User: A tryptophan sits in a helix beside the edge of a sheet on this Legionellaceae 8-oxo-dGTP diphosphatase, where a 72-residue minibinder is modelled.

Target: MKVAIAVIYNSEQQILITKRAAHIPHGGFWEFPGGKLESHETPEAALLREIKEEVGLDVIQYDFLSQIDEPREKDTLSLFVFLIHQFHGEAKRLESQADLMWVKPHELRQFQFPATNQSILTWIDEHFSSKIDNRAC

Starting binder: QPPLTEEERAEIRRLARRFFRERRRAGETGGAFSREENRLIDEVLRRKFGRRNAQRARIRFVFLLFELYLAQ

The predicted pose of the binder on its target:
Amino acid sequence: MKVAIAVIYNSEQQILITKRAAHIPHGGFWEFPGGKLESHETPEAALLREIKEEVGLDVIQYDFLSQIDEPREKDTLSLFVFLIHQFHGEAKRLESQADLMWVKPHELRQFQFPATNQSILTWIDEHFSSKIDNRAC
Amino acid sequence: QPPLTEEERAEIRRLARRFFRERRRAGETGGAFSREENRLIDEVLRRKFGRRNAQRARIRFVFLLFELYLAQ
């Protein structure tokens, strides 16, 4: 299974996260916006489509961050992770999301994320912790 | 997997600054890296940091490039 995932920054350096609805699997967990690739769809096309469908943003500038492959019993889960740093529109809950928030990178640890998102949280934390350490010295 | 050294982080920063300036000079305003740009980035990072560290180096490279776009 292939999934496109977006780490979306706004002009205040906040990251967009959404909360899963309570009545669906893993309800109440927070996640980065994204979704499954359709047949014959590139990860980039899926990224743009899913972000428009889920939160109503028109993606303008993005860069491929990395791919995460998680082996599972019957298949491999492949996450194509993108950094989005320019978009048009206001983020909205256009699907079944229970909540939507813009959060500072250092506040992300206050939220519960699925195990599949933990590498992404680590990347963000490693980058911003390095900046803070450099400034503090 | 061992963390990137300060020397490695400084090299990634130099690469990101160089790449940003070259894109701006060419009139690039952002968007996805071209196929050629991606090939060059991955080749350089693999050569300088090895296969095991290339992913971590790319992640840091992309974050630093993003910060340069924000600062303009």

How do they meet?

Expert: That tryptophan is the target's W123. The binder lays its third helix across the target's helix and neighbouring strands, while a binder loop reaches target residues Q61 to D63. All structures and binding effects here are computed, not measured.

User: The first candidate carries Q55E, in the third helix. What happens?

Expert: It is predicted to impair binding. The binder's Q55 hydrogen-bonds to the target's S66 and the backbone of Q67. Glutamate adds a charge and cannot donate a hydrogen bond, which may be the problem, but this candidate cannot be placed reliably.

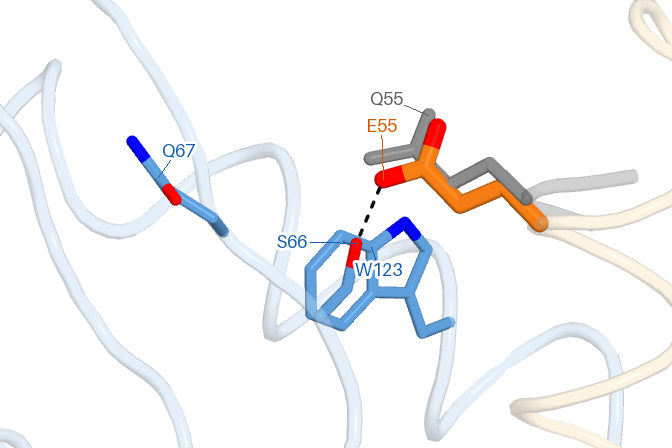
Q55E near target S66, Q67 and W123, with the old side chain gray, the new one orange and target residues blue. Dashes in these pictures mark polar contacts in a single prediction; only those that persist from model to model count as bonds in the text.

User: What about I59N, a turn further along?

Expert: Predicted binding is greatly impaired. The binder's I59 nestles against target L65, S66 and W123. Asparagine's new contacts are uncertain, but a polar amide probably suits this largely greasy patch poorly.

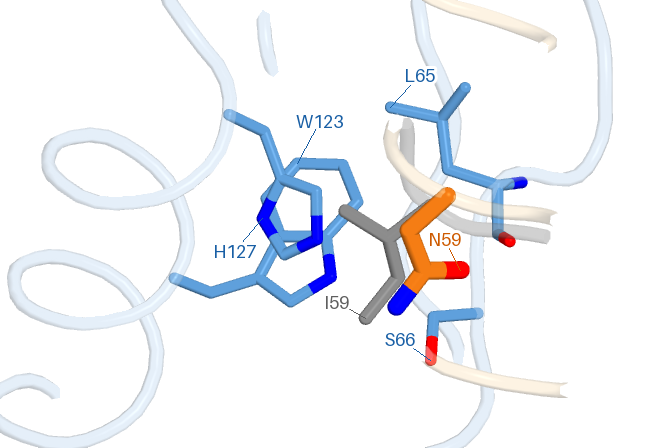
I59N with target L65, S66, W123 and H127.

User: And its neighbour, with R60L?

Expert: Binding is predicted to stay about the same. Arginine hydrogen-bonds to the target's S130, whereas leucine only grazes the target's H127, so that bond seems dispensable.

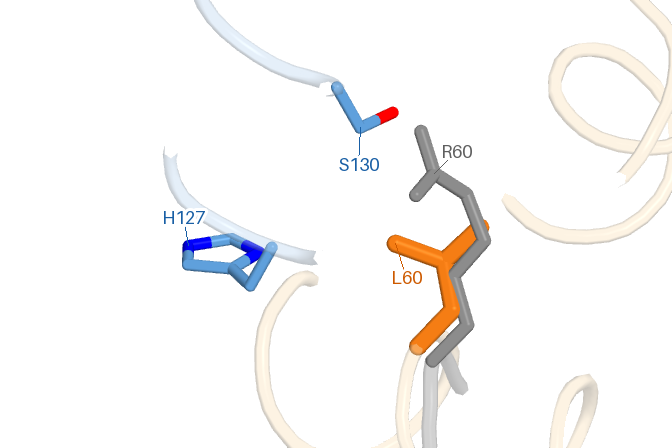
R60L beside target H127 and S130.

User: How does R58L fare in the same helix?

Expert: It is predicted to impair binding severely. The binder's R58 lies against target F64. Leucine is shorter and has no polar tip, though without a trustworthy placement it is unclear which loss matters.

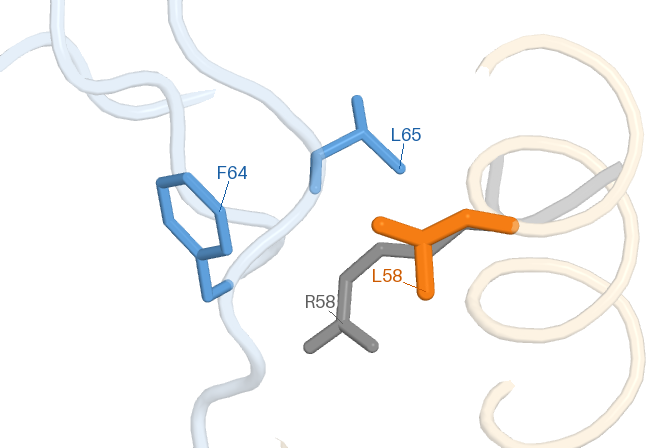
R58L, overlaid on the earlier pose, near target F64 and L65.

User: Then R58N?

Expert: Again, a large predicted impairment, with no dependable arrangement. Polarity alone apparently cannot replace arginine beside the target's F64, so reach or charge may count.

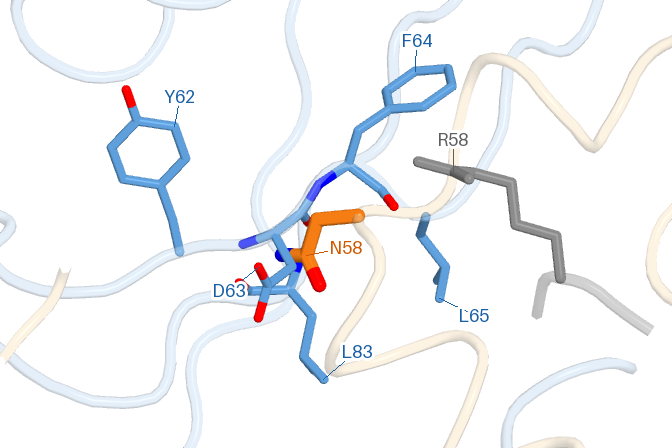
R58N, overlaid on the earlier pose, along target Y62 to L65 and L83.

User: What does I59L do?

Expert: This mutation is predicted to impair binding sharply, and its placement is unresolved. Leucine is about as large and greasy as isoleucine but branches further out, suggesting that shape matters against target L65 and W123.

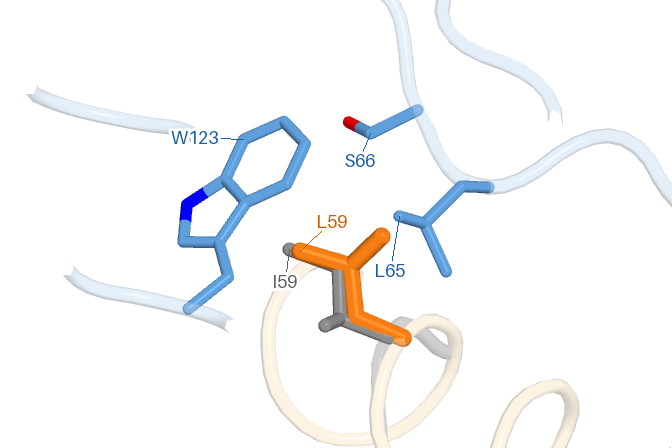
I59L, overlaid on the earlier pose, with target L65, S66 and W123.

User: And I59K?

Expert: Predicted binding is heavily impaired. No convincing complex emerges, perhaps because lysine brings a charge to the target's nonpolar L65 and W123 and lacks isoleucine's compact branch.

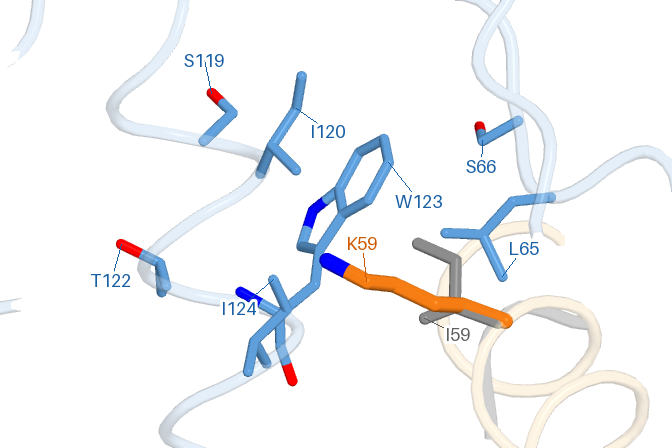
I59K, overlaid on the earlier pose, near target L65, S66 and W123.

User: What about F63Y, another turn along?

Expert: It is predicted to impair binding greatly. The binder's F63 sits among target Y9, L65, L83, I124 and H127. Tyrosine's added hydroxyl may find neither room nor a partner there, although its position is uncertain.

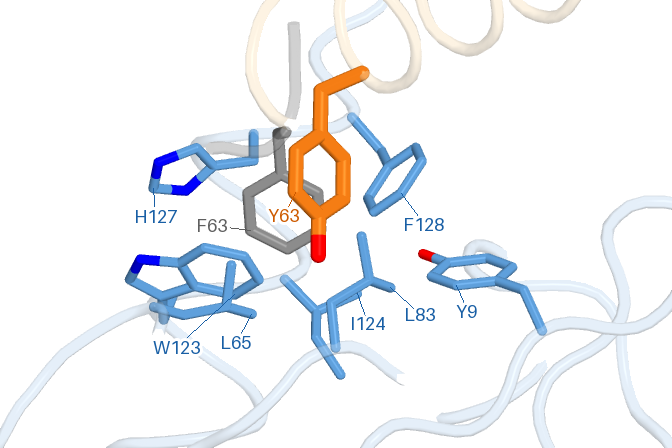
F63Y among target Y9, L65, L83, I124 and H127.

User: How does I59H compare?

Expert: The prediction is strongly impaired binding, with no credible placement. A flat, polar ring presumably cannot reproduce isoleucine's fit against target L65 and W123.

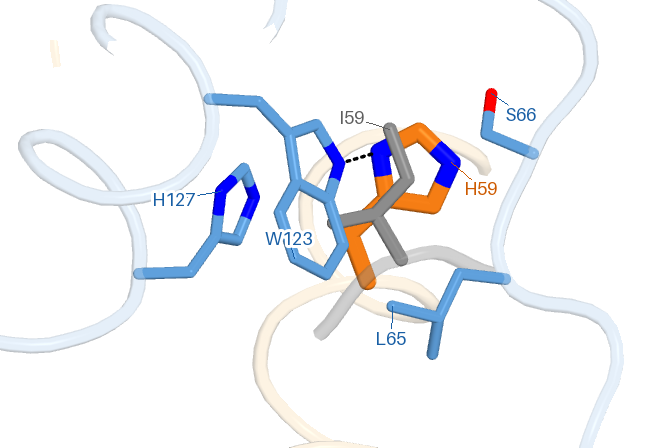
I59H with target L65, S66, W123 and H127.

User: What happens with F66V, further down the helix?

Expert: It is predicted to improve binding, and this candidate becomes the current lead. Phenylalanine touches target Y9, L83 and H85, while valine keeps L83 and H85. Elsewhere, the binder's F63 trades target I124 for F128, binder L64 meets target H127, and binder V62 leaves target L83. The smaller side chain may let the helix settle differently.

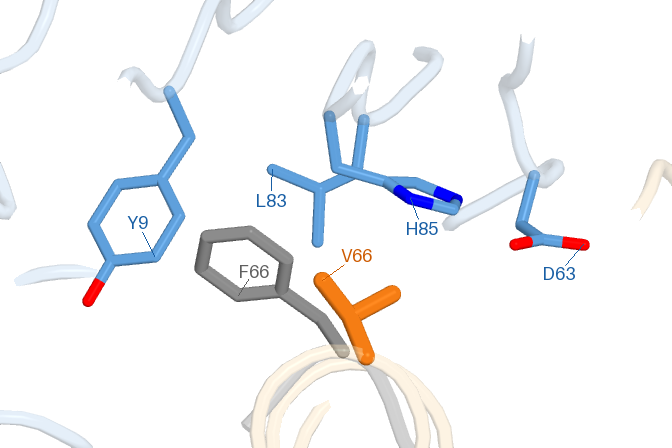
F66V near target Y9, L83 and H85.

User: On that background, what does R58Y do?

Expert: Binding is predicted to be impaired. In the current lead, R58 hydrogen-bonds to the backbone of target F64. Tyrosine does too, and binder V66 and E67 gain contact with target Y9, so the contacts don't explain the decline.

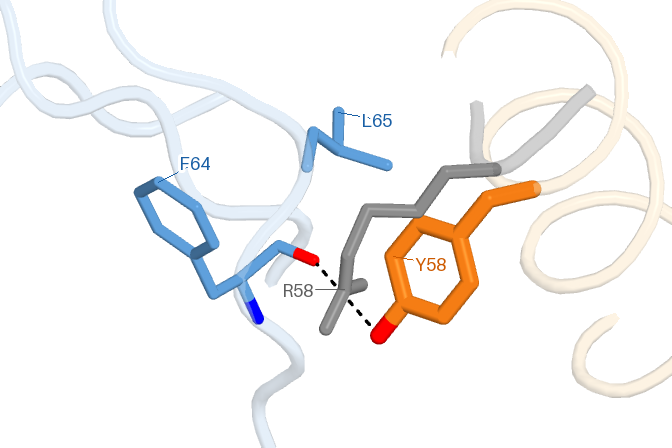
R58Y beside target F64 and L65.

User: And R58Q?

Expert: This is also predicted to impair binding. Glutamine loses the bond to the target's F64 backbone and only brushes L65, although binder F63 regains target I124. Every replacement tried here removes arginine's positive charge and long, flexible reach, either of which could be responsible.

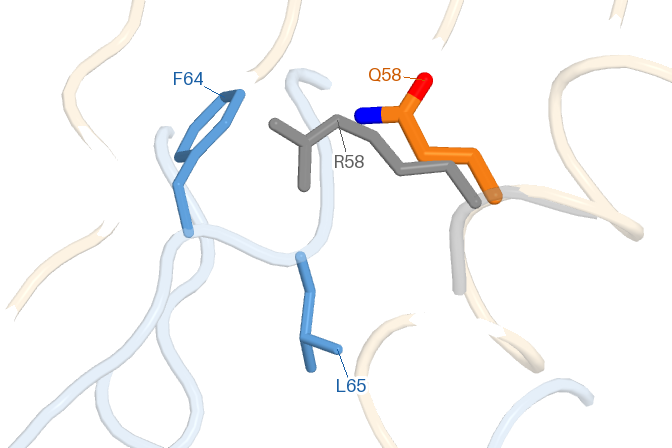
R58Q beside target F64 and L65.

User: What about I59R?

Expert: A large impairment of predicted binding follows, and the complex is poorly defined. Arginine is long and charged, plausibly a poor match for isoleucine's spot against target L65, S66 and W123.

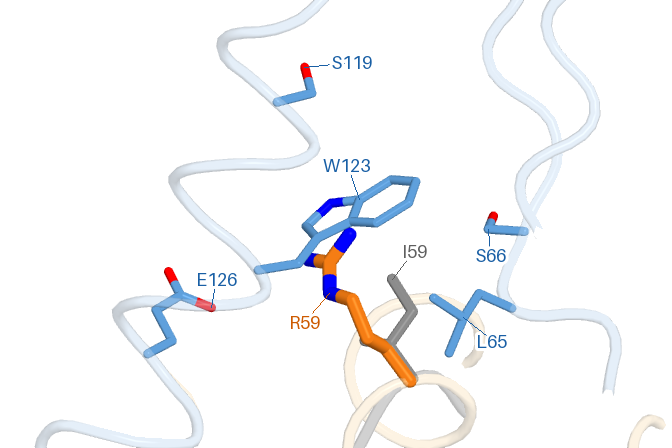
I59R, overlaid on the earlier pose, near target L65, S66, W123 and E126.

User: How does the helix respond to L64T?

Expert: Predicted binding is essentially unchanged. Leucine rests against the target's H127, which threonine merely skims. New contacts may compensate: binder R9 meets target S130, binder R60 meets H127, and binder E67 hydrogen-bonds to target Y9. The current lead keeps L64.

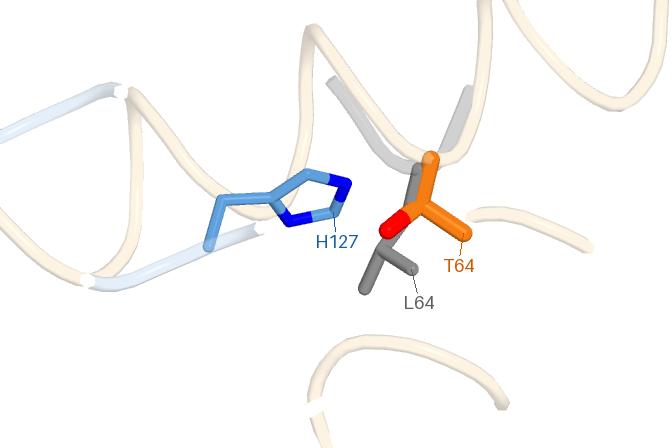
L64T next to target H127.

User: And R60M?

Expert: It is predicted to leave binding much as it is. The hydrogen bond to target S130 disappears, and methionine finds no lasting partner. Meanwhile, binder G31 gains a backbone bond to target I60, and binder V62 and F63 regain target L83 and I124, respectively. The current lead keeps R60.

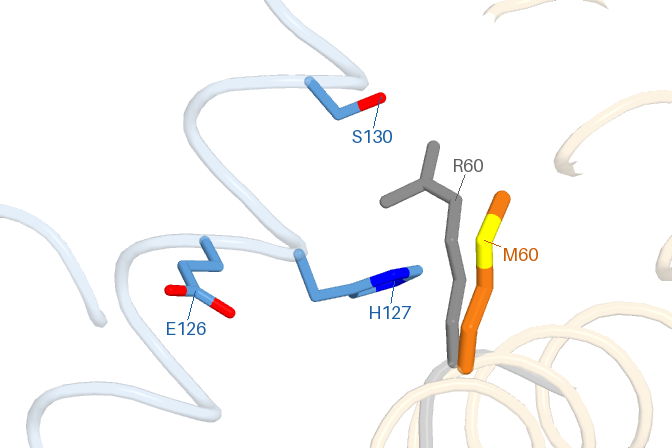
R60M near target E126, H127 and S130.

User: What does F33L do, in the binder's loop?

Expert: It is predicted to improve binding greatly and is carried forward. Both residues lie against the target's D63 and hydrogen-bond to it through their backbone. Binder A32 gains a backbone hydrogen bond to target Q61, and binder E67 bonds to target Y9. Leucine may let the loop sit more comfortably, but the unchanged local contacts leave the size of the gain unexplained.

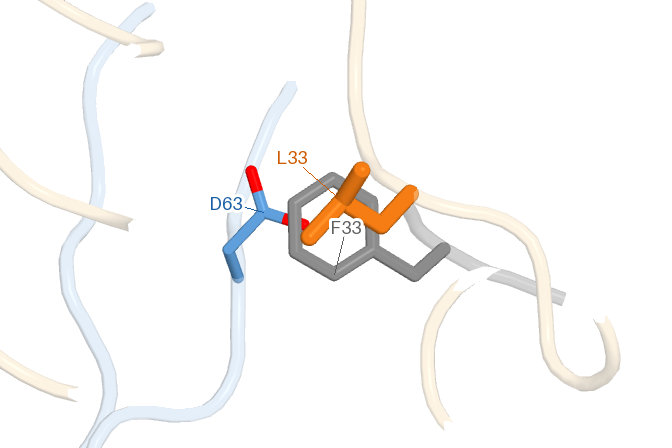
F33L against target D63.

User: Which design is best overall?

Expert: The one combining F66V and F33L. It is predicted to bind far better than the start, with a confidently modelled interface.

Its sequence is: QPPLTEEERAEIRRLARRFFRERRRAGETGGALSREENRLIDEVLRRKFGRRNAQRARIRFVFLLVELYLAQ

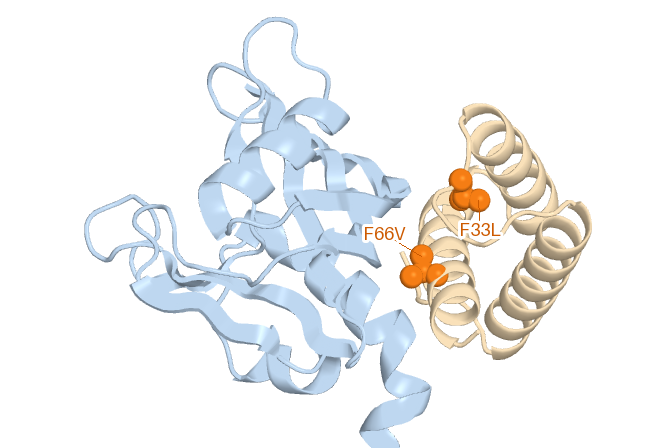
The final complex, target pale blue and binder pale orange, with the side chains changed by F33L and F66V as orange spheres.

User: What does this target want from a binder?

Expert: The predictions favor a closely fitted nonpolar core: binder I59 against target L65 and W123, and binder F63 among target L65, L83, H127 and F128. They prefer smaller aliphatic side chains to phenylalanine at two binder positions, valine at 66 by target L83 and H85, and leucine at 33 by target D63.

Around that core, they favor the binder's neutral Q55 at target S66 and its long, charged R58 at the backbone of target F64. Binder R56 and E67 form salt bridges with target E126 and K131, respectively, but their importance is untested. Binder positions 60 and 64 tolerate the substitutions tried.

The predictions argue against glutamate at binder position 55, replacing arginine at 58, a hydroxyl on the ring at 63, and polar, charged or even differently branched side chains at 59.